The target was a bacterial 8-oxo-dGTP diphosphatase.

Target sequence: MPFDVSIAMLGRHGRWLLQLRDDIDGIAAPGCWGLFGGHLESGETAEQALQRELIEEIGWCPANVRLWIRHSTAERTAHVFLGELQRDLHLLELNEGQDMVLASAAELRTGQILSPRLNELRPLAPTLKLLTGRLQDIQSD

Starting nanobody, numbered sequentially like the target: EVQLVESGGGLVQTGDSLRLSCAASGSTDTFNMMAWFRQAPGKQRELVARVYVLGLTQYADFAKVRFTISRDTAKQTVYLQMSSLRPEDTAVYYCAVEQGNDQYWGQGTQVTVSS

Co-folded model of the target and the binder:
């Protein structure tokens, strides 16, 4: 299903795991903060794709997730899952992207998050910006 | 506390098959990952295969064709089906599981493959 992606909104103590996307031509939202995930492969459920992509990208995935939001555009549908980040950030492997951070809802609402690795403020990708407006729907965030 | 009990090891002949089992107890939570490792005499412990909660598997190159990992989440059990065994497969096989930041190991089961 070339128009479907799975992405993970992984939370810990009111903060959310973000991926700073590579700043290269030909990818969506280059150099912006987004969420880990990727395209569904043939025969995968959206949750299976999330598991595969998280293992590839950070070397870990939560044992349980739930579908939170399905967000569709003309080009693709994003299946956004909620999960608990039960693994310390330093034990995750950053295998894709320039940086990763835990950001609070307040930090997300500013629209720009500091990358400690690059020492630069970087904006939110469009999907993450939209999801930031929906955080009040989550009781414990 | 999580406890792991391996079974199914033993002495077999080249070309035989063997099925290892590992049952986990002491936790009602689903494990993120369950795995088999092995350690031959004088060598470092190495991954054989791992399986994640929704069935994604990863295998070491030597295991891809001859070994199959599977799990039964309801029984909290992971299996390793080994076929076409060779003397170089002789090792202690260890079960491992992952939950959060923690990794748990069994005591190991010996597999010996004679010529």
């Amino acid at each position: 299903m070339p128009f479907d992606v799975s992405i993970a909104m992984l939370g810990r103590h009111g903060r959310w795991l973000l991926q700073l996307r590579d700043d290269i031509d030909g990818i969506a939202a280059p150099g912006c903060w987004g969420l880990f995930g990727g395209h569904l492969e043939s025969g995968e459920t959206a949750e299976q794709a999330l598991q595969r992509e998280l293992i590839e990208e950070i070397g870990w995935c939560p044992a349980n997730v739930r579908l939170w939001i399905r967000h569709s555009t003309a080009e693709r549908t994003a299946h956004v899952f909620l999960g608990e980040l039960q693994r310390d950030l330093h034990l995750l492997e950053l295998n894709e992207g320039q940086d990763m951070v835990l950001a609070s809802a307040a930090e997300l609402r500013t629209g720009q998050i500091l990358s400690p690795r690059l020492n630069e403020l970087r904006p939110l990708a469009p999907t993450l910006k939209l999801l930031t407006g929906r955080l009040q729907d989550i009781q414990s965030d | 506390e999580v406890q792991l009990v391996e079974s199914g090891g033993g002495l077999v002949q080249t070309g035989d098959s063997l099925r290892l089992s590992c049952a986990a107890s002491g936790s009602t939570d689903t494990f993120n990952m369950m795995a088999w490792f092995r350690q031959a005499p004088g060598k470092q412990r190495e991954l054989v295969a791992r399986v994640y909660v929704l069935g994604l598997t990863q295998y070491a190159d030597f295991a891809k064709v001859r070994f199959t990992i599977s799990r039964d989440t309801a029984k909290q059990t992971v299996y390793l089906q080994m076929s076409s065994l060779r003397p170089e497969d002789t090792a202690v096989y260890y079960c491992a599981v992952e939950q959060g930041n923690d990794q748990y190991w069994g005591q190991g089961t010996q597999v010996t493959v004679s010529s």

All structures and binding effects were computed, not measured.

The first round changed binder leucine 54 to phenylalanine in CDR2. The leucine had rested against the target's helical Glu47 and Gln51, its backbone hydrogen-bonded to Gln51. The predicted result was an improvement, and the mutant became the template. Phe54 kept those contacts and reached target Val65, while binder Gly55 gained a backbone hydrogen bond to Gln51. The larger ring probably covered more nonpolar surface.

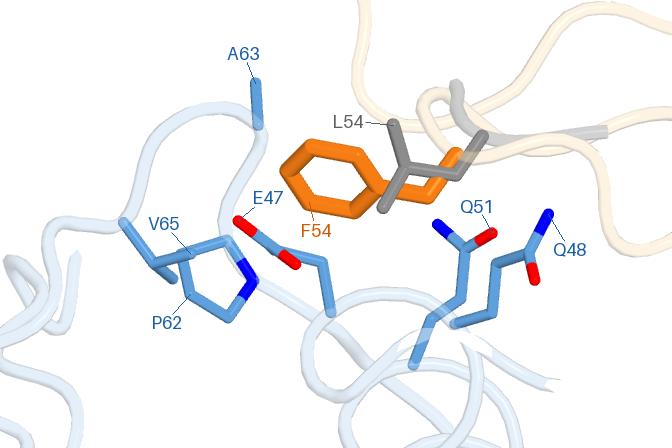
Leucine 54 to phenylalanine near target Glu47, Gln51 and Val65, with the old side chain gray, the new one orange and target residues blue. Throughout, dashed lines are the polar contacts of just the one model drawn; the text goes by what most predictions agree on, which may be fewer bonds.

Round 2 mutated tyrosine 52 to leucine, phenylalanine 54 to tyrosine and glycine 55 to arginine. All three original residues had contacted target Gln51, and Tyr52 also met Ile55. This binder was predicted to engage the target far less tightly than the template. No reliable pose emerged; replacing glycine with bulky arginine may have distorted the loop.

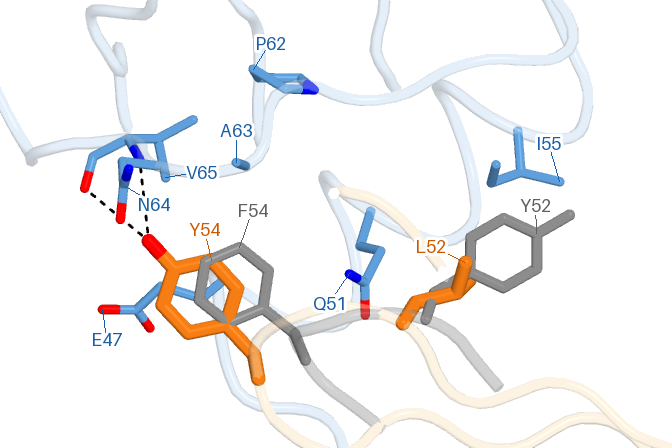
Phenylalanine 54 to tyrosine and tyrosine 52 to leucine, near target Glu47, Gln51 and Ile55.

Round 3 changed asparagine 32 to lysine, phenylalanine 54 to alanine and leucine 56 to methionine. In CDR1, Asn32 had touched target Trp60 and hydrogen-bonded to the Cys61 backbone, while Phe54 and Leu56 flanked Gln51. With these mutations, binding was expected to weaken greatly. The complex could not be modelled confidently, perhaps partly because alanine removed the ring's packing surface.

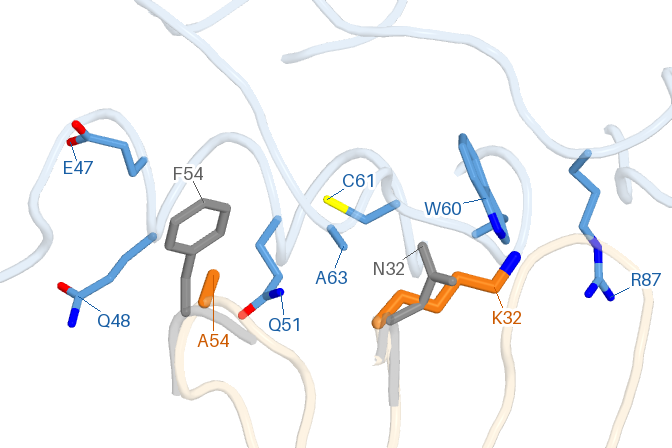
Asparagine 32 to lysine and phenylalanine 54 to alanine, overlaid on the template's pose near target Gln51, Trp60 and Cys61.

Round 4 changed threonine 30 to proline, where the threonine had leaned on target Ala63. Against the template, the mutant was computed to be equivalent and was not retained. Proline met neighboring Asn64 instead, apparently trading one peripheral contact for another.

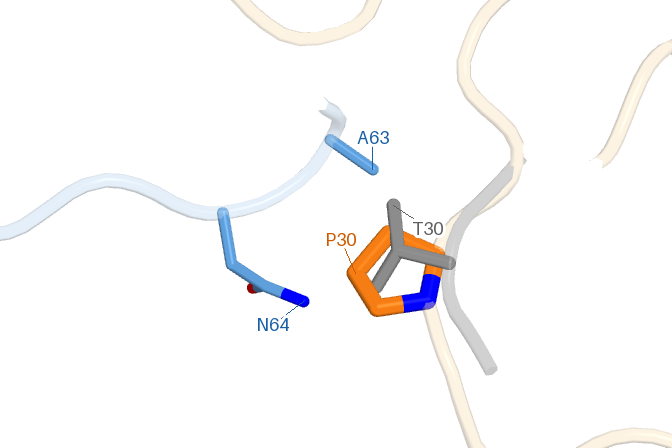
Threonine 30 to proline beside target Ala63 and Asn64.

Round 5 combined asparagine 32 to serine, valine 53 to phenylalanine and phenylalanine 54 to valine. These positions had met the target's Trp60, Ala63 and Gln51, respectively. The predicted effect was strongly unfavorable. The binder's placement became uncertain, and moving the ring along by one residue may have both crowded Ala63 and uncovered Val65.

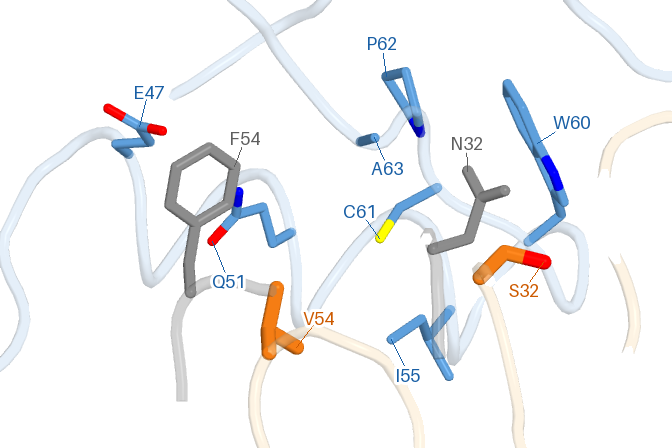
Phenylalanine 54 to valine and asparagine 32 to serine, near target Gln51, Trp60 and Cys61.

Round 6 mutated asparagine 32 to histidine, phenylalanine 54 to tyrosine and leucine 56 to glutamate, again at the contacts with target Trp60 and Gln51. In the prediction, the mutant looked like a large step backward. It had no dependable pose. Glutamate plausibly suited target Ile55 poorly, since burying a charge against hydrocarbon is costly.

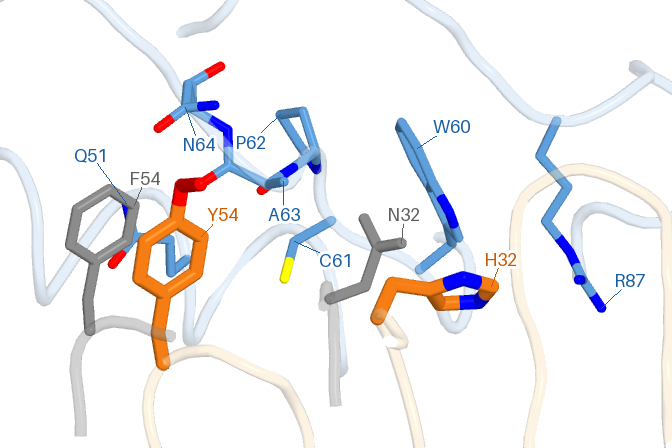
Phenylalanine 54 to tyrosine and asparagine 32 to histidine, near target Gln51, Trp60 and Ala63.

Round 7 changed phenylalanine 31 to valine, phenylalanine 54 to serine and glycine 100 to tyrosine. Phe31 had grazed target Ala63, Phe54 had reached Val65, and the Gly100 backbone in CDR3 had hydrogen-bonded to Arg87. The computed result was a major setback. Without a credible pose, lost CDR2 packing could not be distinguished from CDR3 crowding.

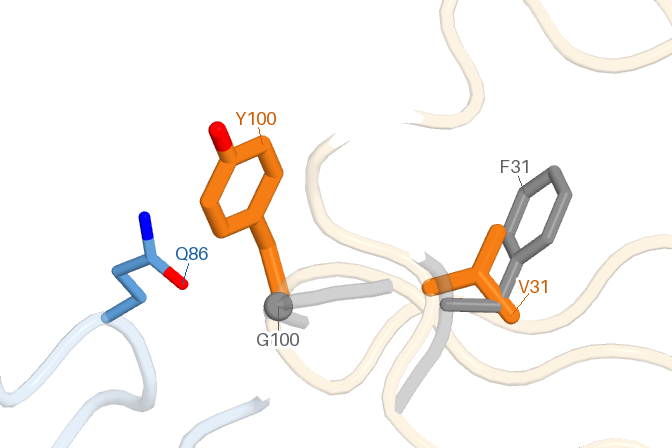
Glycine 100 to tyrosine and phenylalanine 31 to valine, overlaid on the template's pose with target Gln86.

Round 8 introduced asparagine 32 to alanine, leucine 56 to serine and glutamine 58 to isoleucine. Asn32 had bonded to target Cys61, Leu56 had lain against Gln51 and Ile55, and Gln58 had only brushed Ile55. This binder was modelled as engaging the target much less tightly. Its position was unresolved, possibly because a hydrogen-bonding group and a hydrophobic side chain disappeared together.

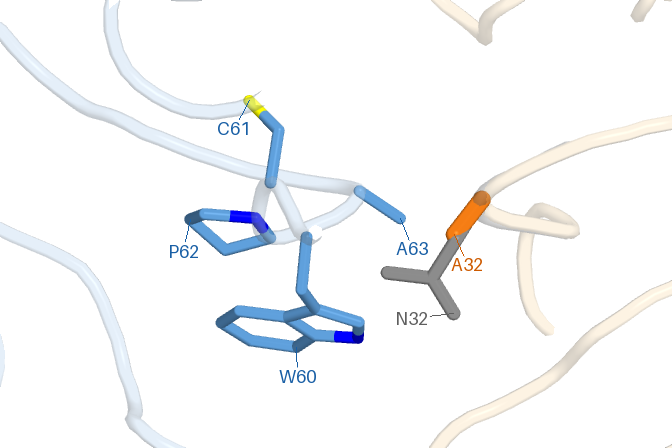
Asparagine 32 to alanine, overlaid on the template's pose near target Trp60 and Cys61.

Round 9 changed tyrosine 52 to phenylalanine, phenylalanine 54 to isoleucine and glycine 55 to leucine, all at residues touching target Gln51. Introducing them was predicted to weaken binding sharply. Phe52 now met target Ile55 and Gly59, Ile54 met Gln51, Ile55 and Cys61, and Leu55 made no lasting contact. Binder Arg50 gained a salt bridge to target Glu93 and Leu56 reached target Arg52, but Thr30 left Ala63. The backbone bonds from CDR2 to Gln51 were lost, suggesting a shift that the new contacts could not offset.

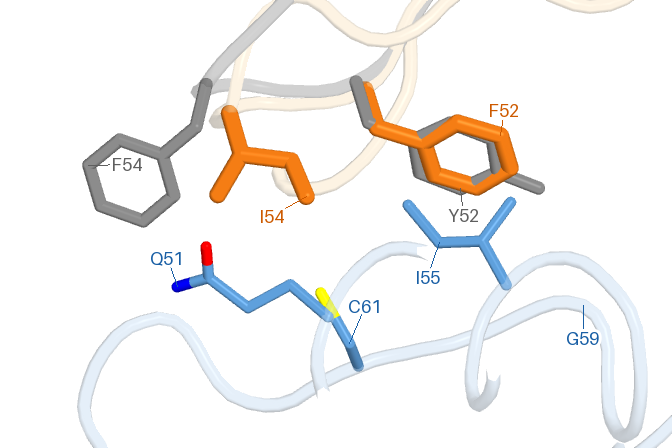
Phenylalanine 54 to isoleucine and tyrosine 52 to phenylalanine, with the template overlaid on the new pose near target Gln51, Ile55 and Cys61.

Round 10 combined threonine 30 to proline, asparagine 32 to aspartate and tyrosine 52 to phenylalanine. Thr30 had touched target Ala63, Asn32 Trp60 and Cys61, and Tyr52 Gln51 and Ile55. The mutant was computed to be better and became the template, carrying all three mutations with Phe54. Asp32 lay against Trp60 and hydrogen-bonded to it and to the Ala63 backbone. Phe52 preserved the tyrosine's packing, while Pro30 only skimmed Ala63 and Asn64. A carboxylate is a good hydrogen-bond acceptor, making Asp32 a plausible contributor, although its effect was never isolated.

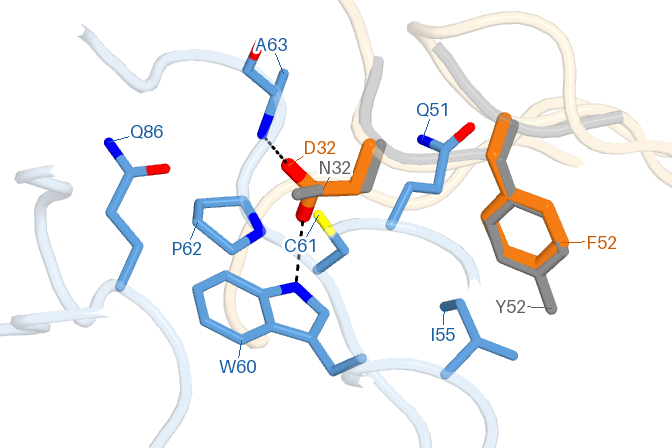
Asparagine 32 to aspartate and tyrosine 52 to phenylalanine, near target Gln51, Ile55, Trp60 and Ala63.

Round 11 changed only leucine 56 to serine. The leucine had covered target Gln51 and Ile55, with a backbone hydrogen bond to Gln51. The predicted effect was highly unfavorable. This mutation alone left no trustworthy pose, suggesting that small, polar serine could not replace leucine's hydrophobic packing. The same loss could have sufficed in round 8.

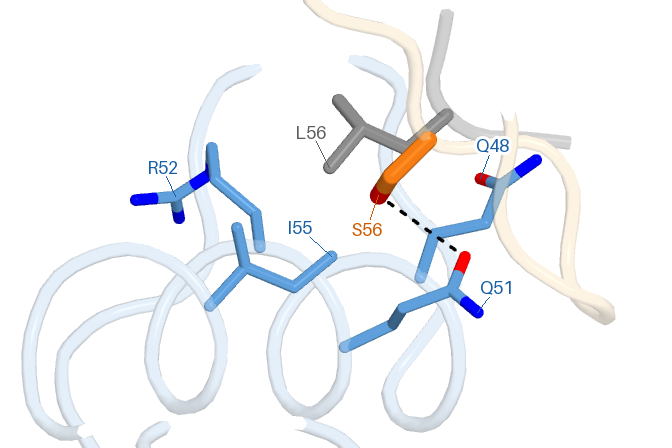
Leucine 56 to serine near target Gln51, Arg52 and Ile55.

Round 12 mutated phenylalanine 52 to glutamate, phenylalanine 54 to glutamate and glutamate 98 to aspartate. The rings had flanked target Gln51, and Glu98 had formed a salt bridge with Arg87. The modelled mutant looked like a long step backward. No convincing complex was found. The new charges probably suited the nonpolar contacts poorly, and Glu54 may have repelled target Glu47.

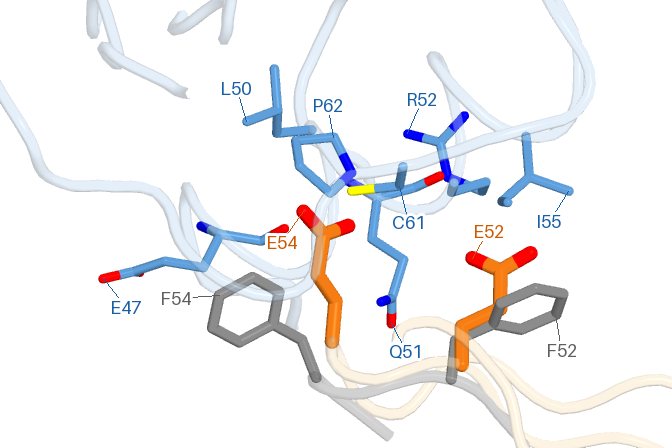
Phenylalanine 54 to glutamate and phenylalanine 52 to glutamate, overlaid on the template's pose near target Glu47, Gln51 and Ile55.

Round 13 changed phenylalanine 54 to tryptophan, glycine 100 to leucine and asparagine 101 to phenylalanine. Phe54 had spanned target Glu47, Gln51 and Val65, while Gly100 and Asn101 had hydrogen-bonded to Arg87 and Asp88, respectively. The predicted outcome was a severe setback. The pose was indeterminate, but every side chain had grown, making crowding plausible.

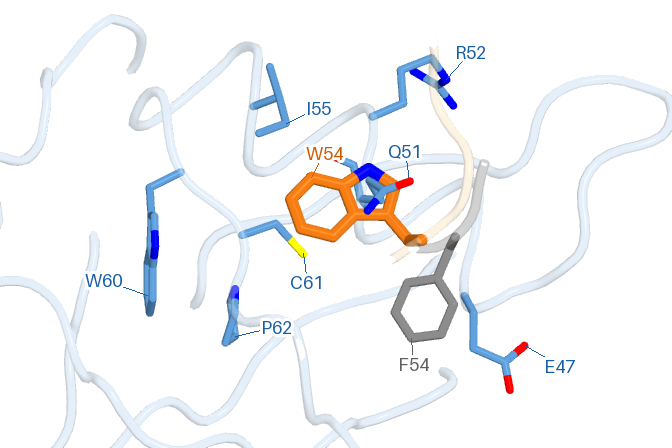
Phenylalanine 54 to tryptophan, overlaid on the template's pose near target Glu47, Gln51 and Ile55.

Round 14 combined phenylalanine 54 to leucine, leucine 56 to aspartate and glutamate 98 to aspartate, at contacts with target Val65, Ile55 and Arg87, respectively. This binder was expected to engage the target far less tightly than the template. It could not be placed reliably. Asp56, like serine, probably forfeited hydrophobic packing, and the shorter Asp98 may have strained the salt bridge.

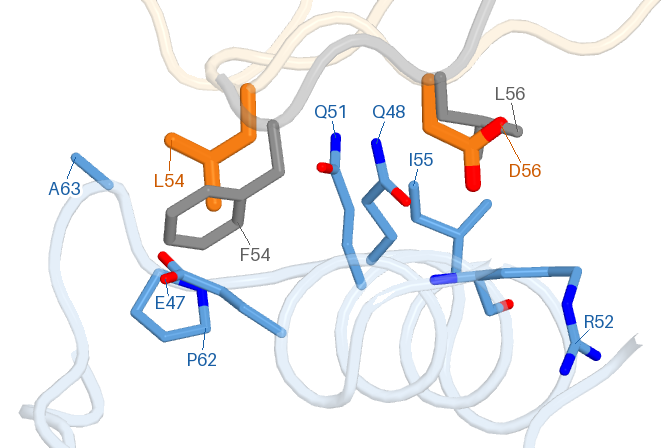
Phenylalanine 54 to leucine and leucine 56 to aspartate, near target Glu47, Gln51 and Ile55.

Round 15 changed glutamine 103 to lysine, at a CDR3 position without persistent target contact. Binding was predicted to stay about the same, and the template was kept. Lysine likewise found no partner, which probably explained the indifference.

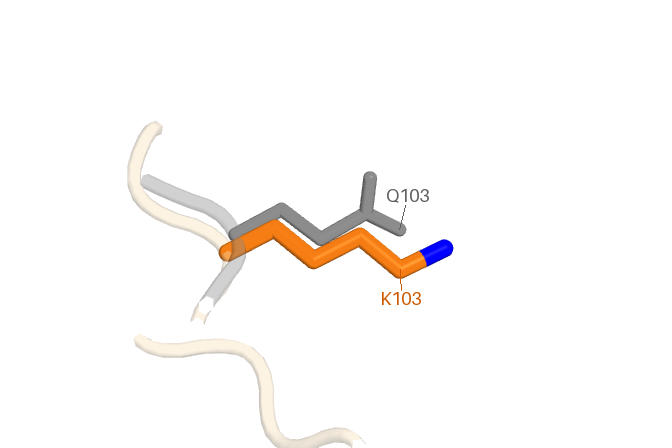
Glutamine 103 to lysine, with no target residue close enough to draw.

Round 16 introduced proline 30 to asparagine, aspartate 32 to asparagine and glutamine 58 to isoleucine. Asp32 had bonded to target Trp60 and Ala63, whereas Pro30 and Gln58 had made only glancing contacts. Against the template, the mutant was computed to be far worse. Asn30 hydrogen-bonded to target Asn64, Ile58 still just brushed Ile55, and binder Asn101 lost its packing against Arg87. Asn32 reverted to bonding the Cys61 backbone. This was consistent with a preference for aspartate, though these contacts did not clearly explain so large a drop.

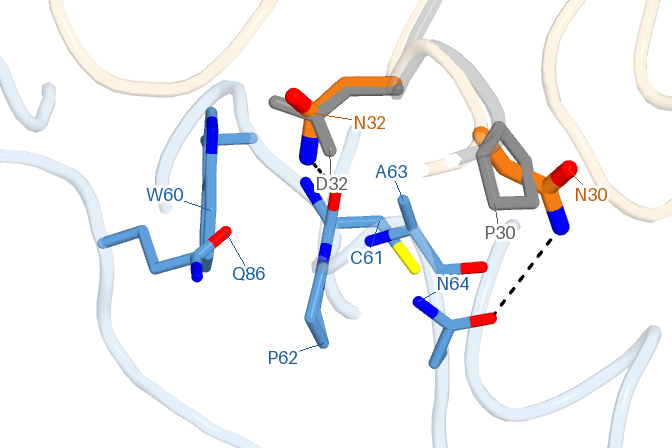
Aspartate 32 to asparagine and proline 30 to asparagine, near target Trp60, Cys61, Ala63 and Asn64.

Round 17 changed asparagine 101 to histidine. The asparagine had nestled against target Arg87, Asp88 and Leu91, hydrogen-bonding to both the backbone and side chain of Asp88. The predicted effect was strongly unfavorable. Histidine made only a hydrogen bond to the Gln86 backbone, suggesting that its ring could not reproduce the compact amide's fit.

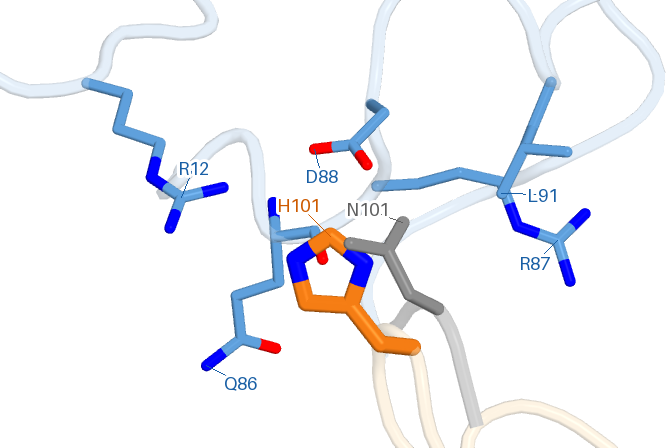
Asparagine 101 to histidine near target Gln86, Arg87, Asp88 and Leu91.

The best design was the round 10 template, carrying Pro30, Asp32, Phe52 and Phe54. It was predicted to bind far better than the starting nanobody, with moderate confidence in the modelled interface.

Final sequence: EVQLVESGGGLVQTGDSLRLSCAASGSTDPFDMMAWFRQAPGKQRELVARVFVFGLTQYADFAKVRFTISRDTAKQTVYLQMSSLRPEDTAVYYCAVEQGNDQYWGQGTQVTVSS

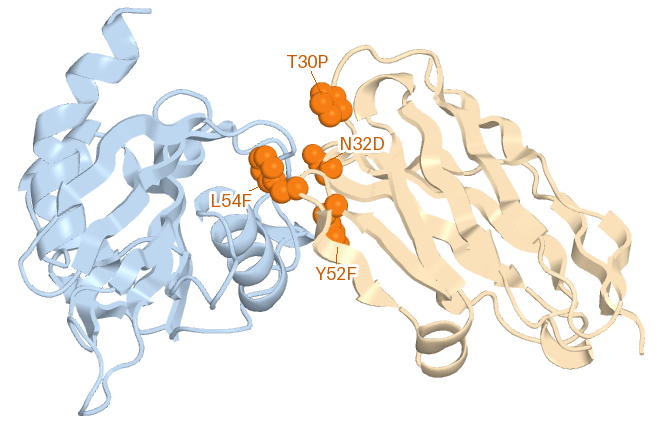
The final complex, with the target pale blue, the binder pale orange and side chains that differ from the start as orange spheres.

Overall, the predictions favored a hydrophobic CDR2 against the target's Glu47, Gln51 and Ile55, with phenylalanines at binder positions 52 and 54, leucine at 56, and backbone hydrogen bonds from residues 54 to 56 to Gln51. At the adjacent target loop, they favored Asp32 accepting hydrogen bonds from Trp60 and Ala63, with Val53 resting on Ala63. In CDR3, they favored Glu98 and the Gly100 backbone at target Arg87, and Asn101 at Asp88. Single mutations supported Phe54, Leu56 and Asn101 most directly, whereas positions 30 and 103 tolerated the single changes tried. The predictions argued against serine at 56 and histidine at 101 and, less directly, against acidic residues on the CDR2 packing face or bulky replacements for Gly55 and Gly100.